# Side-chain replacements in a minibinder against phytochrome-like protein cph2

The target, cph2 from uncultured Aminipila sp. (possibly a single domain): MYCDPLTNTYNRRFYNEMFFKELDKGQRLADFCVIMMLDIDYFKQINDTYGHVAGDDCLVGIASSISKSIVQHKGMVIRFGGEEFLITFYIKKFEEAEEIVEKILEEIRQLDLIGSECKITSSLGACIVPCKEVKTNRIQDFIKDADENLYKAKNSGRNQYCITKYEEPSCKKNSDLI

The starting 70-residue minibinder: SLALFLAAMEALAKKYEKEKENGDFSFLKDNKDLREIIEAYIEIRKIEDPEDRQDLFARLYNIAKFLLNQ

Here is the predicted structure of the unmutated complex.
Amino acid sequence: MYCDPLTNTYNRRFYNEMFFKELDKGQRLADFCVIMMLDIDYFKQINDTYGHVAGDDCLVGIASSISKSIVQHKGMVIRFGGEEFLITFYIKKFEEAEEIVEKILEEIRQLDLIGSECKITSSLGACIVPCKEVKTNRIQDFIKDADENLYKAKNSGRNQYCITKYEEPSCKKNSDLI
Amino acid sequence: SLALFLAAMEALAKKYEKEKENGDFSFLKDNKDLREIIEAYIEIRKIEDPEDRQDLFARLYNIAKFLLNQ
């Protein structure tokens, strides 16, 4: 079983057993792969204040917002931890990553849960990688970069994102976006 | 069924595109999930590889079923 029944996303077993193979299948060498980590801001406080049913509703709402936004981009959504999602998708132009990330975070801000008192935001870190550079032995490094960007977003005030672009070694130093 | 879902999505997509040109989204104002599913359907239609397109339509159907069963 590779599915989280609460959120209808992939689970940690899928990550351990299938993720790298499925990521390799989806790649096109001319595209970019976006690898990102998302965490729900103050999730423990949501549970403590409104109960675990409200926390579960947040997880469902956030997972659905992500899934809808990336399905046309061959996206995978993995519930990586209790409140943390690993997300991958493909884009043709690297500029598309920021647009998609902004849409995801704004949809999460607009979630209208029971009581309307529950304000939900998320923080997000991403690494944009040309698909030709995404190799099995490098994927965990890119996930680590996304996780470090998530940490930066959280420490800079949450409810925001940090995106970096992978730069090819040796002869290129001129990524001026992100 | 996936076939019935796609037929319904095509009808809704045509209505959505017509109302978007007029600036009036009233028939979808109260259901943002449905509007976004329609928008994803429109983008998936543009995919040239028929196997990719069919796979993504099936994934979209699964997302829509999950949202409707909530």

The site combined a helical face of the target (V60, S64, S67, K68) with loops bearing T7 and N8 at one end and V71 through G75 at the other. Binder helix 3 lay across it, while D33 and E36 on helix 2 formed salt bridges with target K68. All structures and binding effects described here were computed rather than observed.

## 1. E43Q and R59S

The E43Q/R59S variant showed greatly reduced predicted binding, so the starting design remained the incumbent. Binder E43 had rested against target Q72, and R59 had hydrogen-bonded to the backbone of target G75. The variant could not be placed reliably. Serine is probably too short to reach that backbone, although the two replacements were not separated.

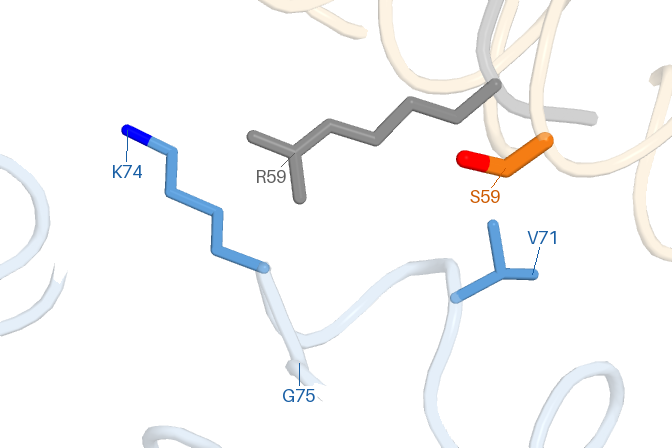
Binder R59S, with the old side chain gray, the new one orange, and target V71, K74 and G75 blue. The close-ups each come from a single predicted structure, whose polar contacts are dashed; the text goes by what most predictions agree on, which may be fewer bonds.

## 2. N62R

Taken on its own, N62R was predicted to disfavor binding strongly and was dropped. N62, on binder helix 3, had only grazed target N8, yet with arginine no dependable binding mode emerged. Perhaps a long, charged side chain was hard to accommodate beside that loop.

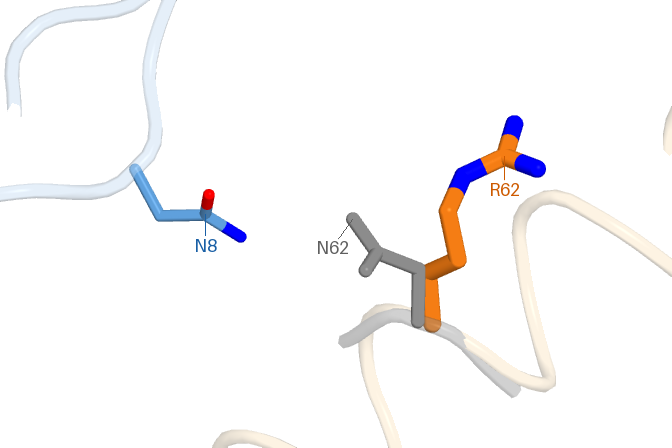
Binder N62R beside target N8.

## 3. L56Q and L67Y

With L56Q and L67Y applied, binding was expected to weaken sharply, and the incumbent stood. On helix 3, L56 had lain against target Q72 and K74, and L67 against K68. The variant's placement was uncertain. Leucine suits the aliphatic stems of such residues, so added polarity at 56 or bulk at 67 could have been responsible.

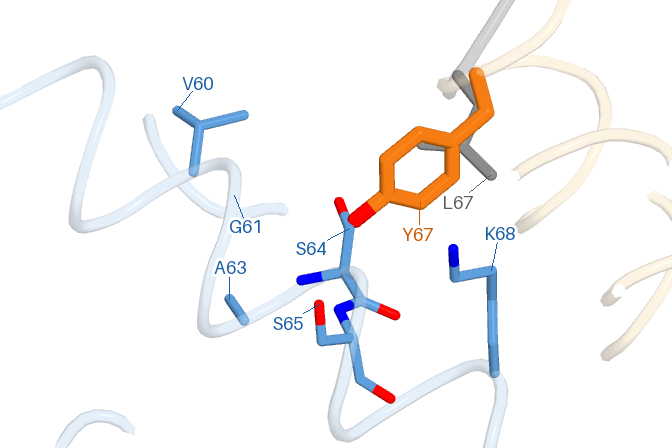
Binder L67Y, laid onto the earlier design's pose, near target V60, S64 and K68.

## 4. L67K

Introduced into the binder, L67K severely compromised the modelled affinity and was discarded. Whereas leucine had leaned on target K68, the lysine variant had no well-defined position on the target. Repulsion between the two lysines is a plausible cause.

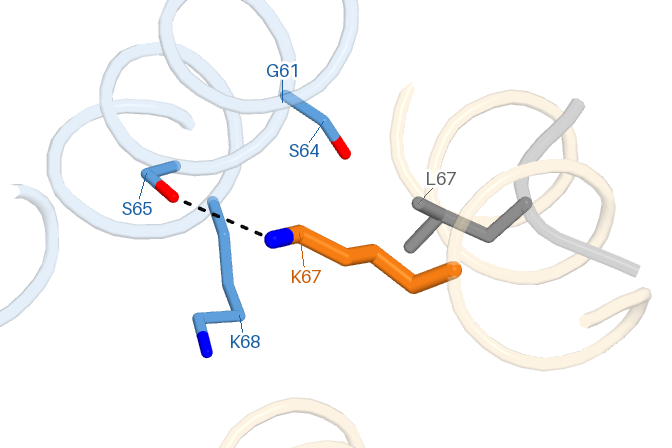
Binder L67K with target G61, S64, S65 and K68.

## 5. K65T

The computed verdict on K65T was improved binding, and this variant became the incumbent. Neither lysine nor threonine at this helix 3 position touched the target consistently, so the contacts do not explain the gain.

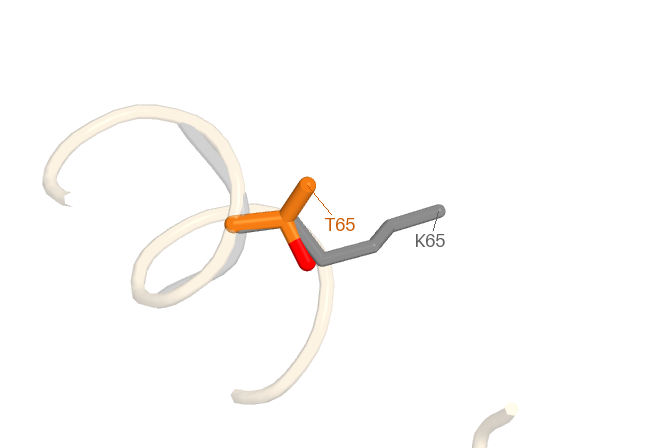
Binder K65T, with no target residue close enough to draw.

## 6. F66H

In the F66H variant, predicted binding was far weaker than in the incumbent, so F66 stayed. Its ring had extended from helix 3 onto target T7, N8 and V60, whereas histidine left the complex poorly defined. The smaller, more polar ring probably covered this patch less well.

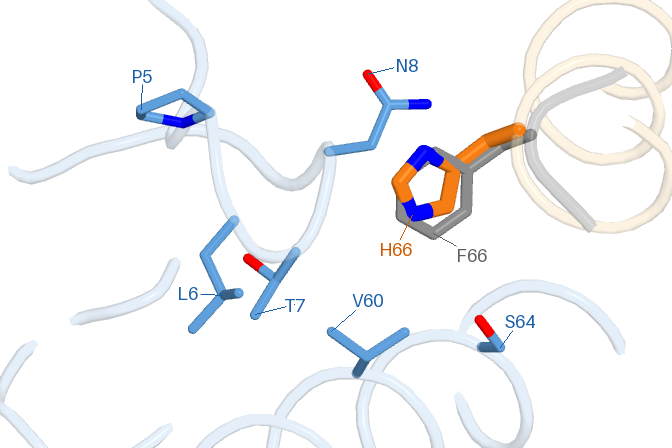
Binder F66H among target residues including T7, N8 and V60.

## 7. L56V

The L56V variant showed much poorer predicted binding and was set aside. Valine contacted target V71 in place of Q72 and K74. It preserved the hydrophobic character, which suggests that leucine's reach and shape mattered.

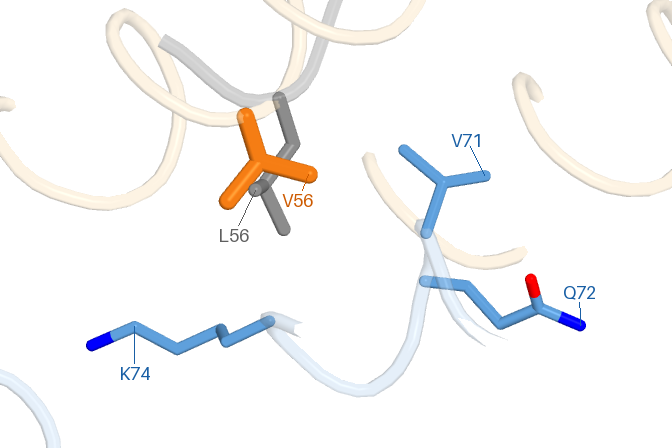
Binder L56V against target V71, Q72 and K74.

## 8. I44L

By itself, I44L heavily disfavored modelled binding and was not kept. I44, on helix 2, had sat against target Q72, but the leucine variant found no convincing placement. Since these side chains are isomers, the fit may have depended on where they branch.

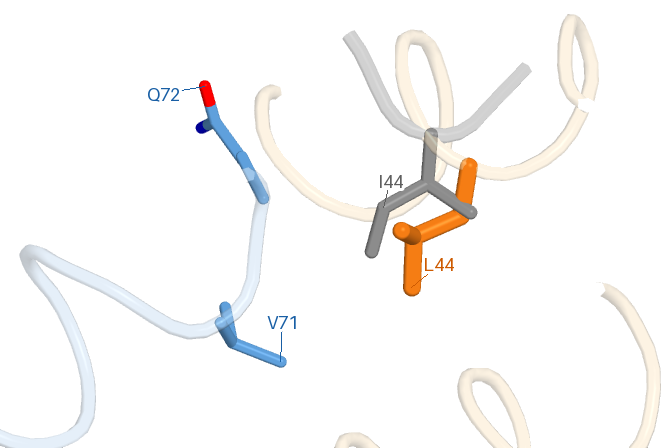
Binder I44L near target V71 and Q72.

## 9. E21A and L67I

With E21A and L67I applied, binding was expected to strengthen, and both joined K65T in the incumbent. I67 retained the contact with target K68 and added one with S64, while position 21, on helix 1, made no lasting contact in either form. A closer fit to the target helix is plausible, but neither replacement was tested alone.

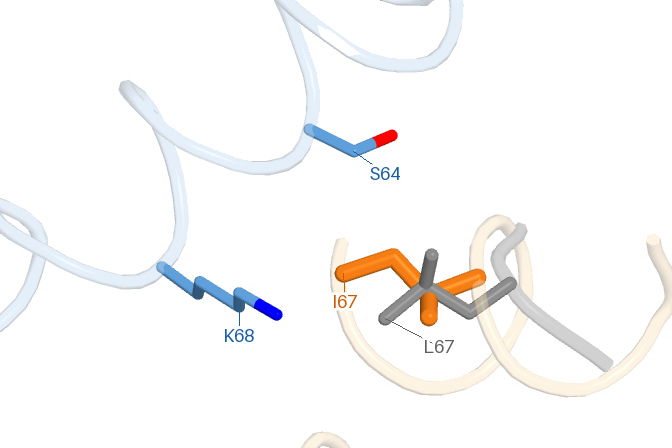
Binder L67I against target S64 and K68.

## 10. I44T

Introducing I44T gave a far lower computed affinity, and isoleucine was retained. With its contact partner on helix 2 replaced, target Q72 had no reliably placed binder beside it. Threonine is beta-branched too, but smaller and polar. Together with I44L, this suggested a need for both isoleucine's shape and its nonpolar bulk.

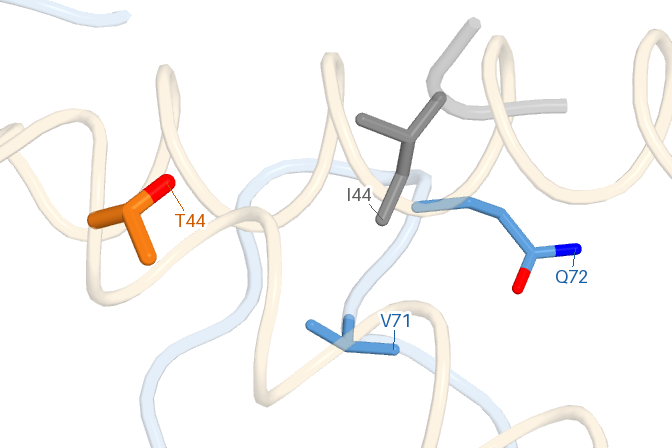
Binder I44T, superposed on the earlier design's pose, near target V71 and Q72.

## 11. F25K and L68A

For F25K with L68A, the prediction was improved binding, and both were carried forward. Neither loop position 25 nor helix 3 position 68 engaged the target steadily, before or after. Elsewhere, binder N62 gained a hydrogen bond to target N8 and binder Q70 settled on target V60, while binder L60 lost contact with target V71. The binder may have shifted its seating, though neither replacement can be singled out.

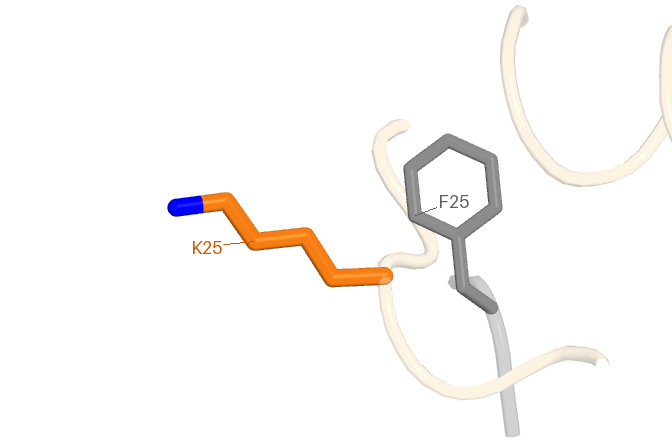
Binder F25K, with the old binder laid onto the new pose and no target residue near enough to show.

## 12. I67T and Q70L

In the I67T/Q70L variant, modelled binding was much weaker than in the incumbent, and neither replacement was kept. T67 hydrogen-bonded to target S64, where isoleucine had nestled against both S64 and K68. The terminal L70 still touched target V60, but binder N62 lost its bond to target N8. The new hydrogen bond may have been poor compensation for lost packing, although Q70L could also have contributed.

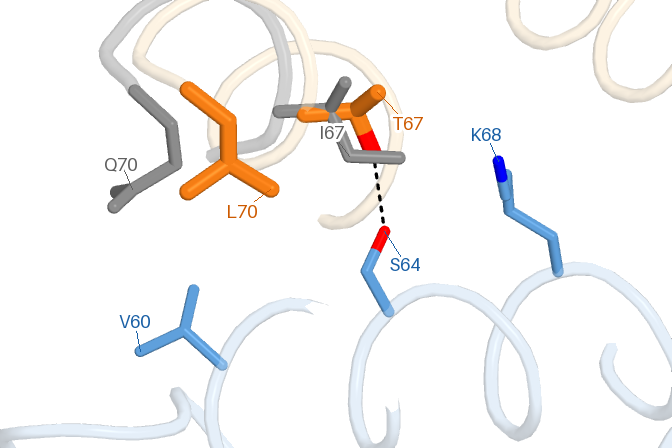
Binder I67T and Q70L with target V60, S64 and K68.

## 13. A40F and D52E

The A40F/D52E variant showed a large loss of predicted binding and was dropped. On helix 2, A40 had just brushed target K68, V71 and Q72; on helix 3, D52 had lain against target K74 in a salt bridge. No trustworthy complex emerged afterward. Phenylalanine may have crowded the interface, or the longer glutamate may have misplaced the charge.

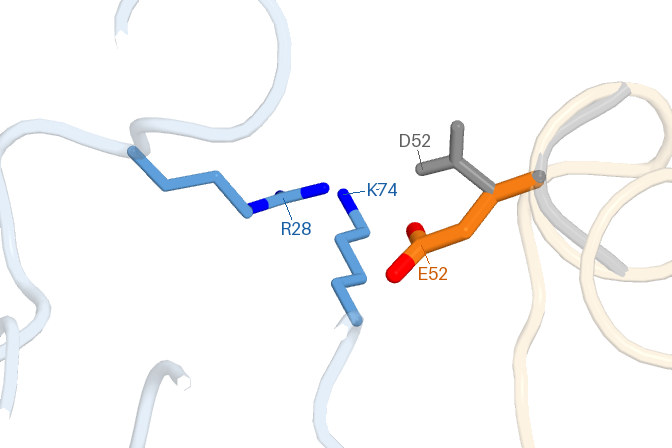
Binder D52E, overlaid on the earlier design's pose, with target R28 and K74.

## 14. I47Y

Taken alone, I47Y was predicted to favor binding, and it entered the incumbent. Isoleucine in this binder loop had scarcely reached target Q72. Tyrosine hydrogen-bonded to the Q72 backbone and lay against target K74, as suits a ring tipped with a hydroxyl. These gains apparently outweighed the loss of binder L56's contact with Q72.

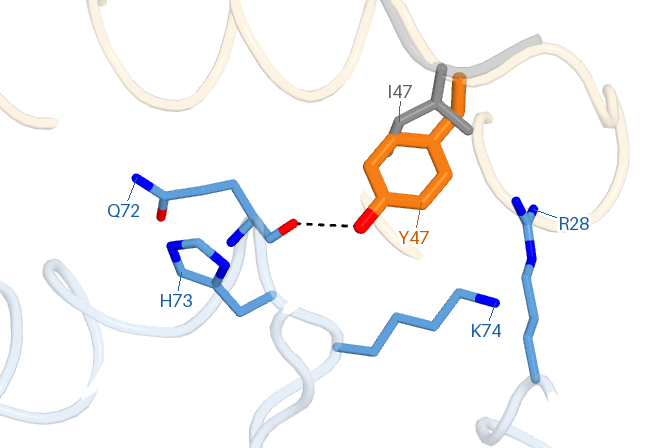
Binder I47Y with target R28, Q72, H73 and K74.

## 15. E43V

With E43V applied, binding was expected to persist about unchanged, and the incumbent kept E43. Both side chains rested on target Q72 from helix 2, suggesting that this contact did not need a negative charge.

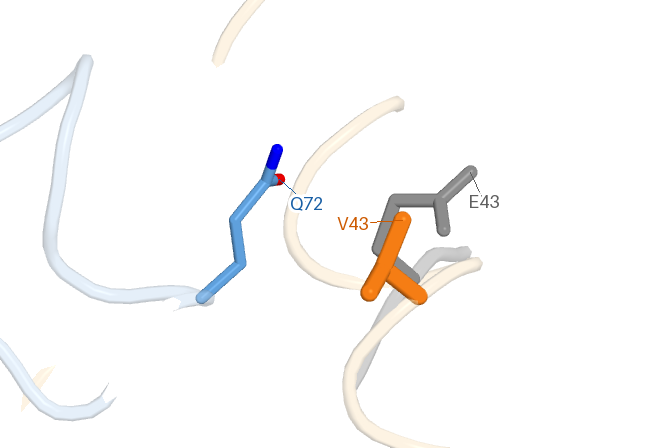
Binder E43V beside target Q72.

## The final design and what the target wants

The best design carried E21A, F25K, I47Y, K65T, L67I and L68A, and was predicted to bind far better than the start.

Its sequence: SLALFLAAMEALAKKYEKEKANGDKSFLKDNKDLREIIEAYIEIRKYEDPEDRQDLFARLYNIATFIANQ

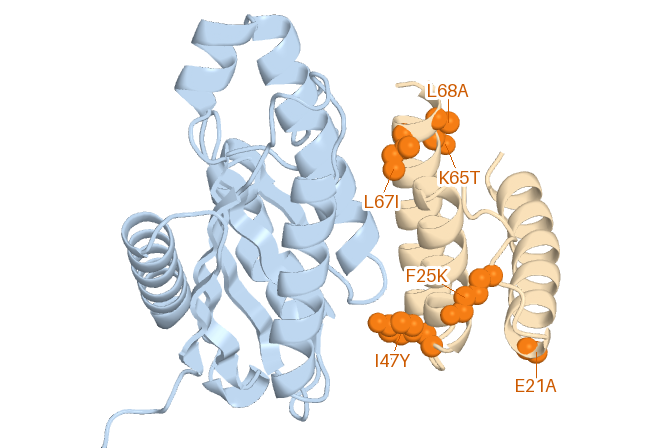
The final complex, with the target pale blue, the binder pale orange and side chains that differ from the start as orange spheres.

The predictions favored nonpolar packing along binder helix 3: phenylalanine at 66 over target T7, N8 and V60, isoleucine at 67 against S64 and K68, and leucine at 56 reaching K74. Binder I63 covered target S67 and V71, and the acidic D33 and E36 paired with target K68 (E36 also with K103), but these three were never varied.

Around target Q72 to G75, the predictions favored binder isoleucine at 44 and tyrosine at 47, while 43 accepted glutamate or valine. Binder D52 and R59 supplied a salt bridge and a backbone hydrogen bond and seem worth preserving, though each was replaced only as part of a pair.

The predictions argued against lysine at binder position 67, arginine at 62 and histidine at 66, and less conclusively against tyrosine or threonine at 67 and bulk at 40. Even the conservative I44L and L56V fared badly, so this surface appeared to want a close match in shape as well as hydrophobicity.